# Replacing side chains on a minibinder for an HPt domain

The target was an HPt domain-containing protein from Bacteroidota, possibly just one domain of it.

Target sequence: MSLIDLTFLQGFTKGDNAKMKKYISMFLDIAPKSITDMEAMNQEKRYDELKVVAHSLKPQVSYMGIKHLETNIKEIELFAGSKTNTEQLAEKIAYFKTECTKACEELSSAASKL

Starting binder: QEERREEEEERERRERLKRRLRKLFEMYVQMPFDFVENFRDSGSSSSSDDDDDERYFRKLRRDAKDLERFMEEL

Predicted structure:
Amino acid sequence: MSLIDLTFLQGFTKGDNAKMKKYISMFLDIAPKSITDMEAMNQEKRYDELKVVAHSLKPQVSYMGIKHLETNIKEIELFAGSKTNTEQLAEKIAYFKTECTKACEELSSAASKL
Amino acid sequence: QEERREEEEERERRERLKRRLRKLFEMYVQMPFDFVENFRDSGSSSSSDDDDDERYFRKLRRDAKDLERFMEEL
């Protein structure tokens, strides 16, 4: 069972493999950095910054078709922005990290076949 | 000296975040506007798949406006 769905990206790029590889490669570069940022921002209680990074990840997970992370990242954004349930953020960020890392492995494999 | 270093470190951190967010804006937030505009230009109404696209369009416009505002506030 795949963690990703490239149907949206394929439609958007009209099947252009070079563009597909470009967009996937950007996500593979940016996502780990965003995860590291979220971890540090949560540990330092920089919730306004955490909200912005989480907000920026919402379209990214959608475009890569990582559907099971859509609710997770939405909750991170909501809790950080409202400064409620902040004790749950470490767990939610860890879940995002684990599952996003697995999705990135699938994305990397898919990109290599283009 | 200490105040100056702290201000410089905060400025550098903020600039790195803004650079990262600008890259995301150009790549992921702006890109879907073109896709959704192409759908709207076709002018046809259709099945439930089109309803999902319309939901994405409205969400994308709202998220893009919010991201630009958040970047300005940082």

Every structure and binding outcome here came from prediction, and nothing was measured.

## The contact faces of helices 1 and 3

The first variant combined the binder replacements L17E and Y28N. In helix 1, L17 had touched target M41 and E49, while Y28 had met target Q60 and Y63 and hydrogen-bonded to the backbone of Y23 and F27. The prediction was about level with the start, and neither replacement was kept. The binder sat differently, with E17 near the like-charged target D48 and N28 bonded to target S34 and Q60. New contacts may have offset the lost ones.

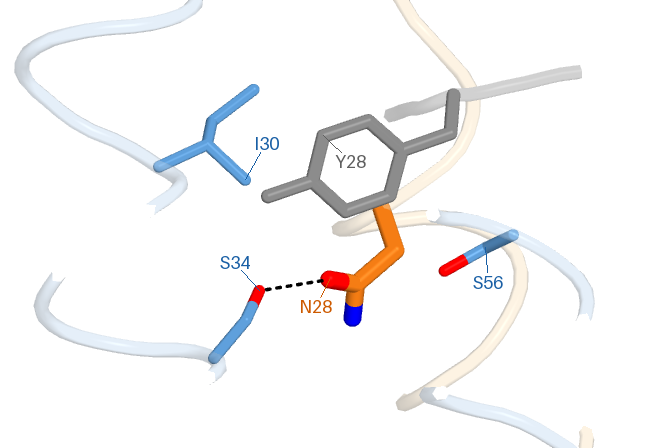
Y28N by target I30, S34 and S56, with the old binder laid onto the new pose, the old side chain gray, the new one orange and target residues blue. The close-ups each come from a single predicted structure, whose polar contacts are dashed; the discussion ignores those that don't recur across predictions.

L60V shortened a helix 3 leucine that had rested against target Y63. This variant came out ahead and became the best design so far. V60 met target F12, and binder L17 moved from target M41 and E49 to V53. The smaller hydrophobic side chain probably let the helices settle better against the aromatic patch.

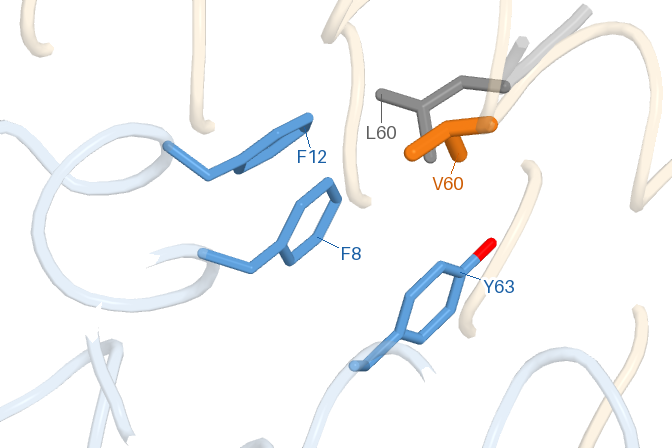
L60V by target F8, F12 and Y63, with the old binder laid onto the new pose.

R13I and L67Y came next. Binder R13 had formed a salt bridge with target E44, close to R46, and binder L67 had touched target S56. The variant scored far below the best design so far, and the binder could not be placed reliably. Either the lost charge or the bulk of tyrosine could have been responsible.

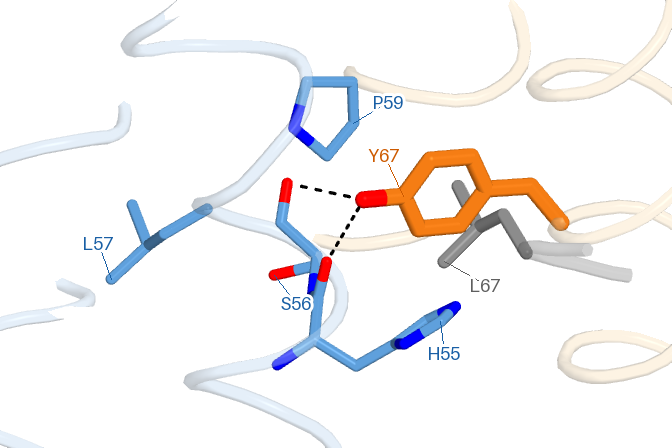
L67Y beside target H55, S56, L57 and P59.

Another variant joined L24F, M27I and D34I. L24 had contacted target I30, S56 and Q60; M27, target Y23 and M26; and D34, in helix 2, target K19, K22 and Y23. The modelled interface deteriorated. In a shifted pose, F24 and I27 kept most of the old partners, while I34 met target F12. Losing the aspartate's salt bridge and hydrogen bond may have hurt, although no replacement was tested alone.

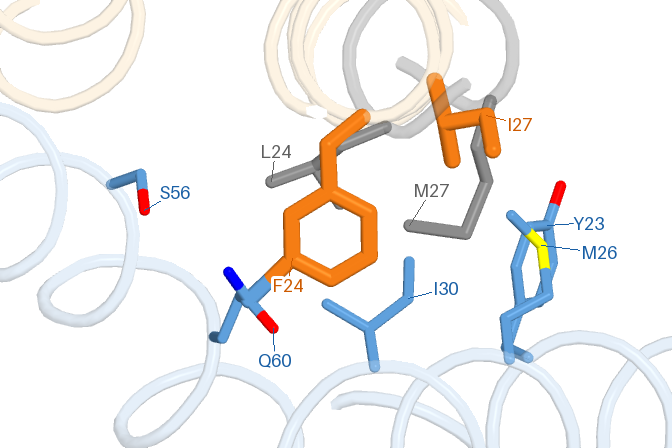
L24F and M27I among target Y23, M26, I30, S56 and Q60.

## The C-terminus and the middle of helix 1

L74S changed the binder's last residue, which had leaned on target V52. It came out behind in the prediction. Serine only grazed that valine, suggesting that even at the chain's end, a hydrophobic side chain gave useful cover.

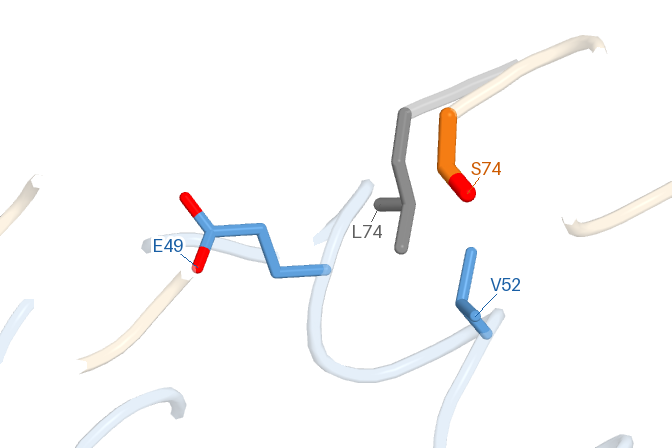
L74S near target E49 and V52.

R20H, M27F and D66E were tried together. R20 had lain along target I30 and K33 and paired with D37. Binder M27 had touched target Y23 and M26, and binder D66 had brushed target H55. The variant scored below the best design so far. H20 hydrogen-bonded to target S34 but lacked the salt bridge, while F27 and E66 kept the old contacts. The missing charge pair was a plausible cause, though binder Y28 also lost a hydrogen bond to target Q60.

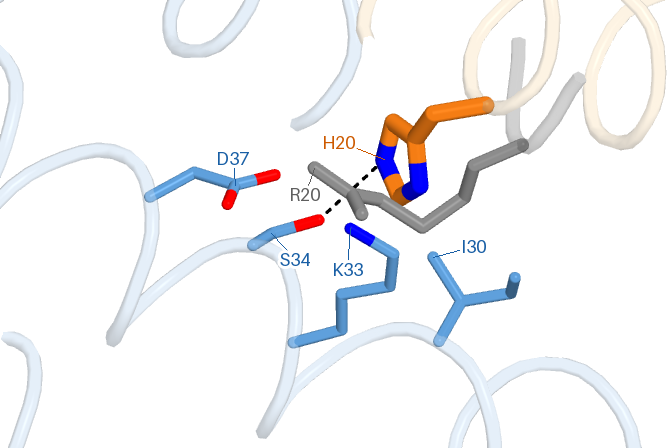
R20H with target I30, K33, S34 and D37.

The next variant carried R20L, M31Y and V60M. R20 had supplied the bridge to target D37, M31 had nestled among target F12, Y23 and Y63, and V60 had touched the same F12. The modelled interface deteriorated sharply, leaving no dependable pose. Two larger side chains may have crowded the aromatic patch, on top of the lost salt bridge.

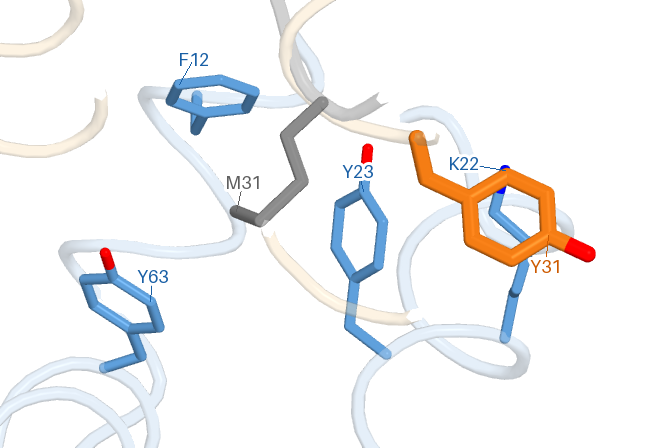
M31Y by target F12, K22, Y23 and Y63, with the variant laid onto the earlier design's pose.

## The charged and polar contacts

D34E and K59R each preserved a charge. D34 had reached target K19, K22 and Y23, and K59, in helix 3, had lain against target F8 and Y63. The pair came out far ahead, and both were carried forward. E34 formed a salt bridge with target K19, while R59 kept its aromatic neighbours and added a hydrogen bond to target S62. Binder L21 and F25 also gained contacts with target S56 and P59, respectively. Longer reach may have improved the overall fit, but the credit could not be divided.

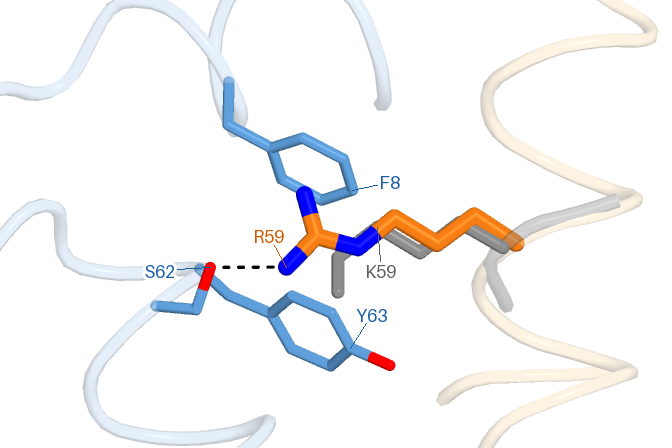
K59R alongside target F8, S62 and Y63.

R13F altered a helix 1 arginine that now touched target R46 and formed a salt bridge with target E49. This single replacement fell far behind, with no trustworthy placement of the binder. Despite the positive neighbour, arginine's pairing with an acid apparently mattered, and an uncharged ring could not supply it.

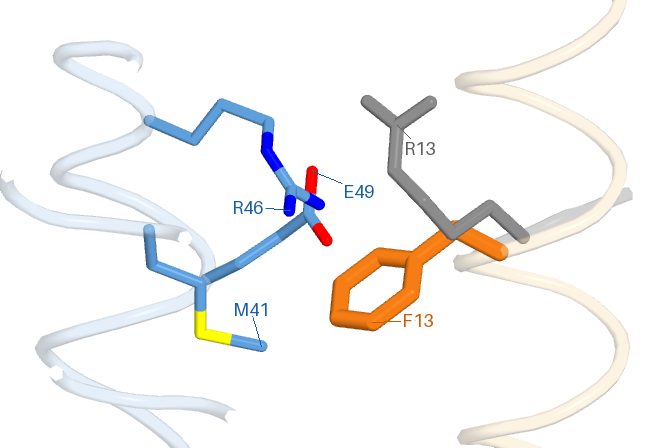
R13F by target M41, R46 and E49, with the variant laid onto the earlier design's pose.

R59K and D63N both lay in helix 3. R59 had contacted target F8, S62 and Y63, while D63 had touched target P59 and hydrogen-bonded to target Y63. The variant scored far below the best design so far, and its pose was uncertain. Earlier designs had docked with lysine at position 59, so suspicion fell on the neutral asparagine or on the combination.

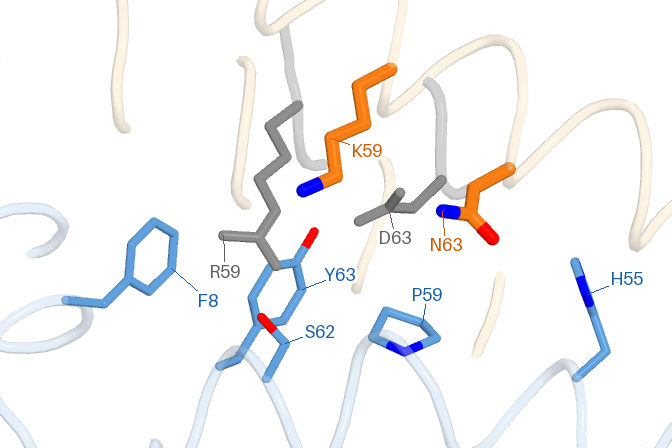
D63N and R59K among target F8, H55, P59, S62 and Y63.

K23S, L67Q and F70I followed. K23 had made no lasting target contact, L67 had touched target S56, and F70 had rested on target K51 and H55. The modelled interface improved, and all three were kept. S23 still had no steady partner, Q67 hydrogen-bonded to the backbone of target V52 and S56, and I70 met target V52 and H55. Glutamine's amide offered bonds that leucine could not make, a possible reason for the gain, though its effect was not isolated.

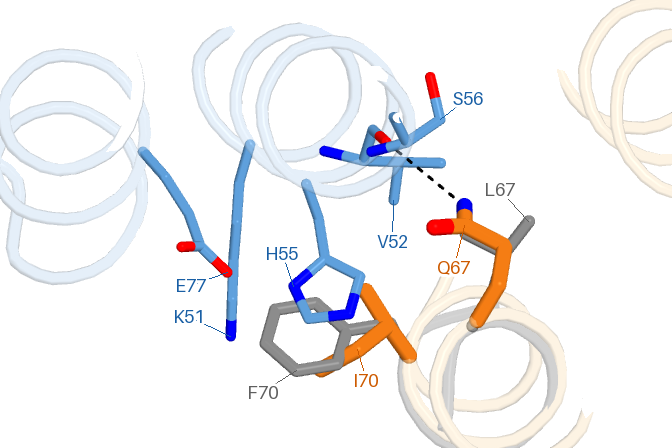
F70I and L67Q with target K51, V52, H55, S56 and E77.

## The aromatic patch and the interface edges

R13F was then combined with Y56L. R13 had contacted target R46 and E49, and Y56, in helix 3, had covered target F8, G11 and F12. The variant came out far behind. F13 touched target M41, R46 and E49 without a salt bridge, and L56 no longer reached target G11. Given its earlier result, R13F could have explained much of the drop.

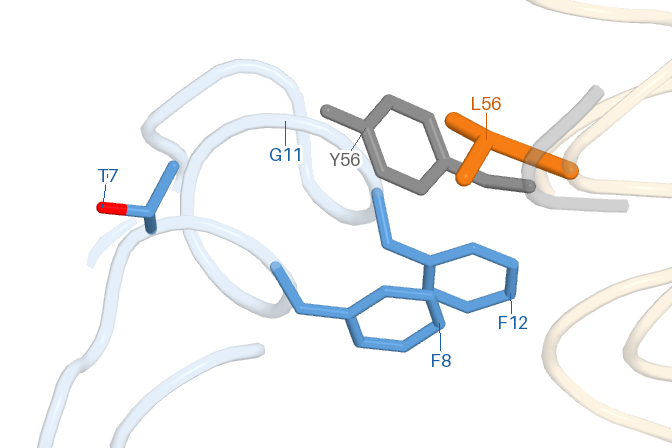
Y56L near target T7, F8, G11 and F12.

R59E reversed the charge of the binder residue touching target F8, S62 and Y63. The prediction was essentially unchanged, and arginine stayed. E59 retained only target F8, while binder E34 gained a salt bridge to target K22. Either that bridge compensated, or the arginine's extra contacts counted for little.

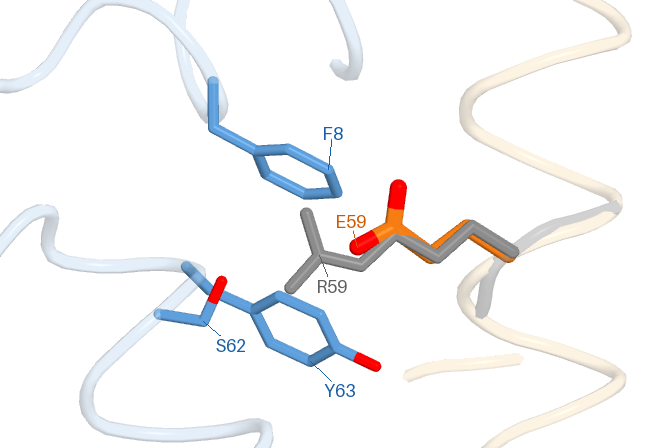
R59E beside target F8, S62 and Y63.

D66Y and Q67K replaced neighbours in helix 3. D66 had hydrogen-bonded to target H55, and Q67 to the backbone of target V52 and S56. The modelled interface deteriorated greatly, and no clear pose emerged. A bulky ring and a new positive charge may have disrupted those bonds, with each one's share unknown.

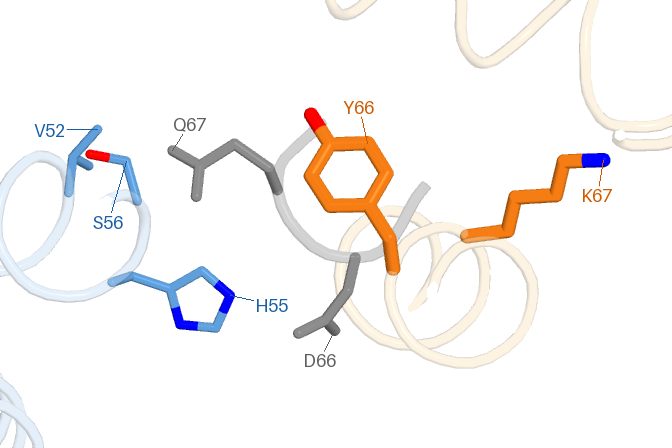
Q67K and D66Y by target V52, H55 and S56, with the variant laid onto the earlier design's pose.

M27L exchanged a helix 1 methionine that had touched target M26. It scored about the same as the best design so far and was not adopted. Leucine held the same contact, so a similarly sized hydrophobic side chain seemed sufficient.

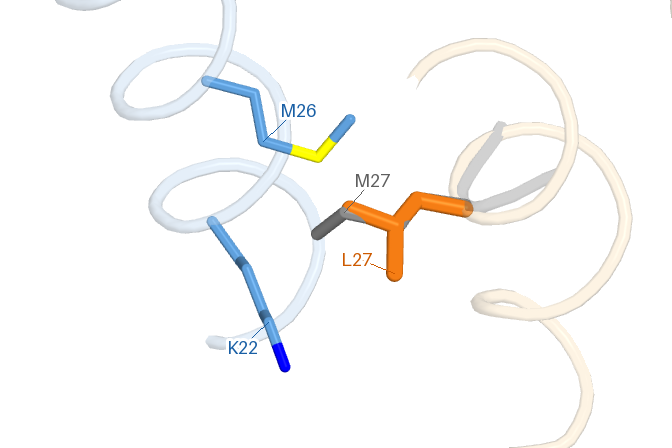
M27L next to target K22 and M26.

Y56V removed the binder ring that had spanned target F8, G11 and F12. The variant came out behind. Valine kept both phenylalanines but, like leucine before it, missed the glycine, and binder L17 lost touch with target E49. A broad ring probably covered the flat surface over glycine better than a branched side chain.

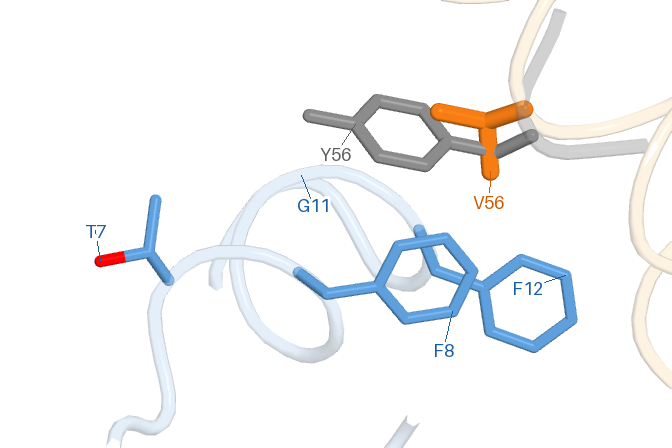
Y56V with target T7, F8, G11 and F12.

## The interface as a whole

The best design overall carried K23S, D34E, K59R, L60V, L67Q and F70I. It scored far above the start, and its interface was predicted with confidence.

Final binder: QEERREEEEERERRERLKRRLRSLFEMYVQMPFEFVENFRDSGSSSSSDDDDDERYFRRVRRDAKDQERIMEEL

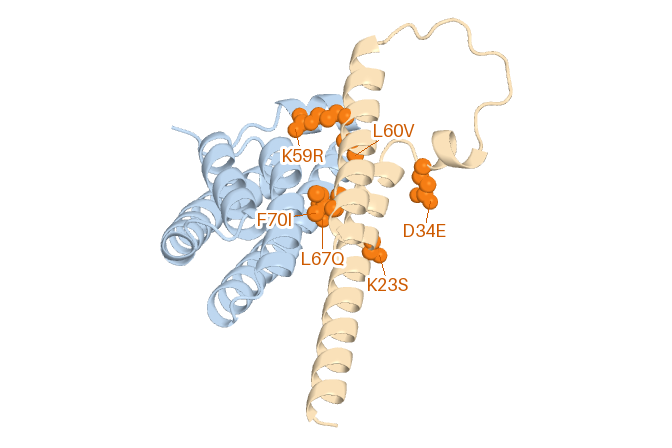
The final complex, with the target pale blue, the binder pale orange and side chains that differ from the start as orange spheres.

The predictions favored hydrophobic cover for target F8, F12 and Y63, with tyrosine at binder position 56 and a compact valine at 60. Binder Y28 and M31 extended that cover over target Y23, though neither was tested alone. Target V52 was surrounded by binder L17, I70 and L74, and leucine was preferred to serine at 74.

Among polar contacts, the clearest preference was for binder R13 beside target E49. Combined replacements gave less direct support to R20 facing target D37, D63 facing target Y63, D66 facing target H55, and Q67 reaching the target backbone. Binder E34 and R59 helped as a pair, yet position 59 tolerated glutamate, just as 27 tolerated leucine. The predictions argued against hydrophobic residues at binder position 13, smaller side chains at 56 or 74, and combinations that added bulk at 31 and 60 or stripped the polar bonds from 63, 66 and 67.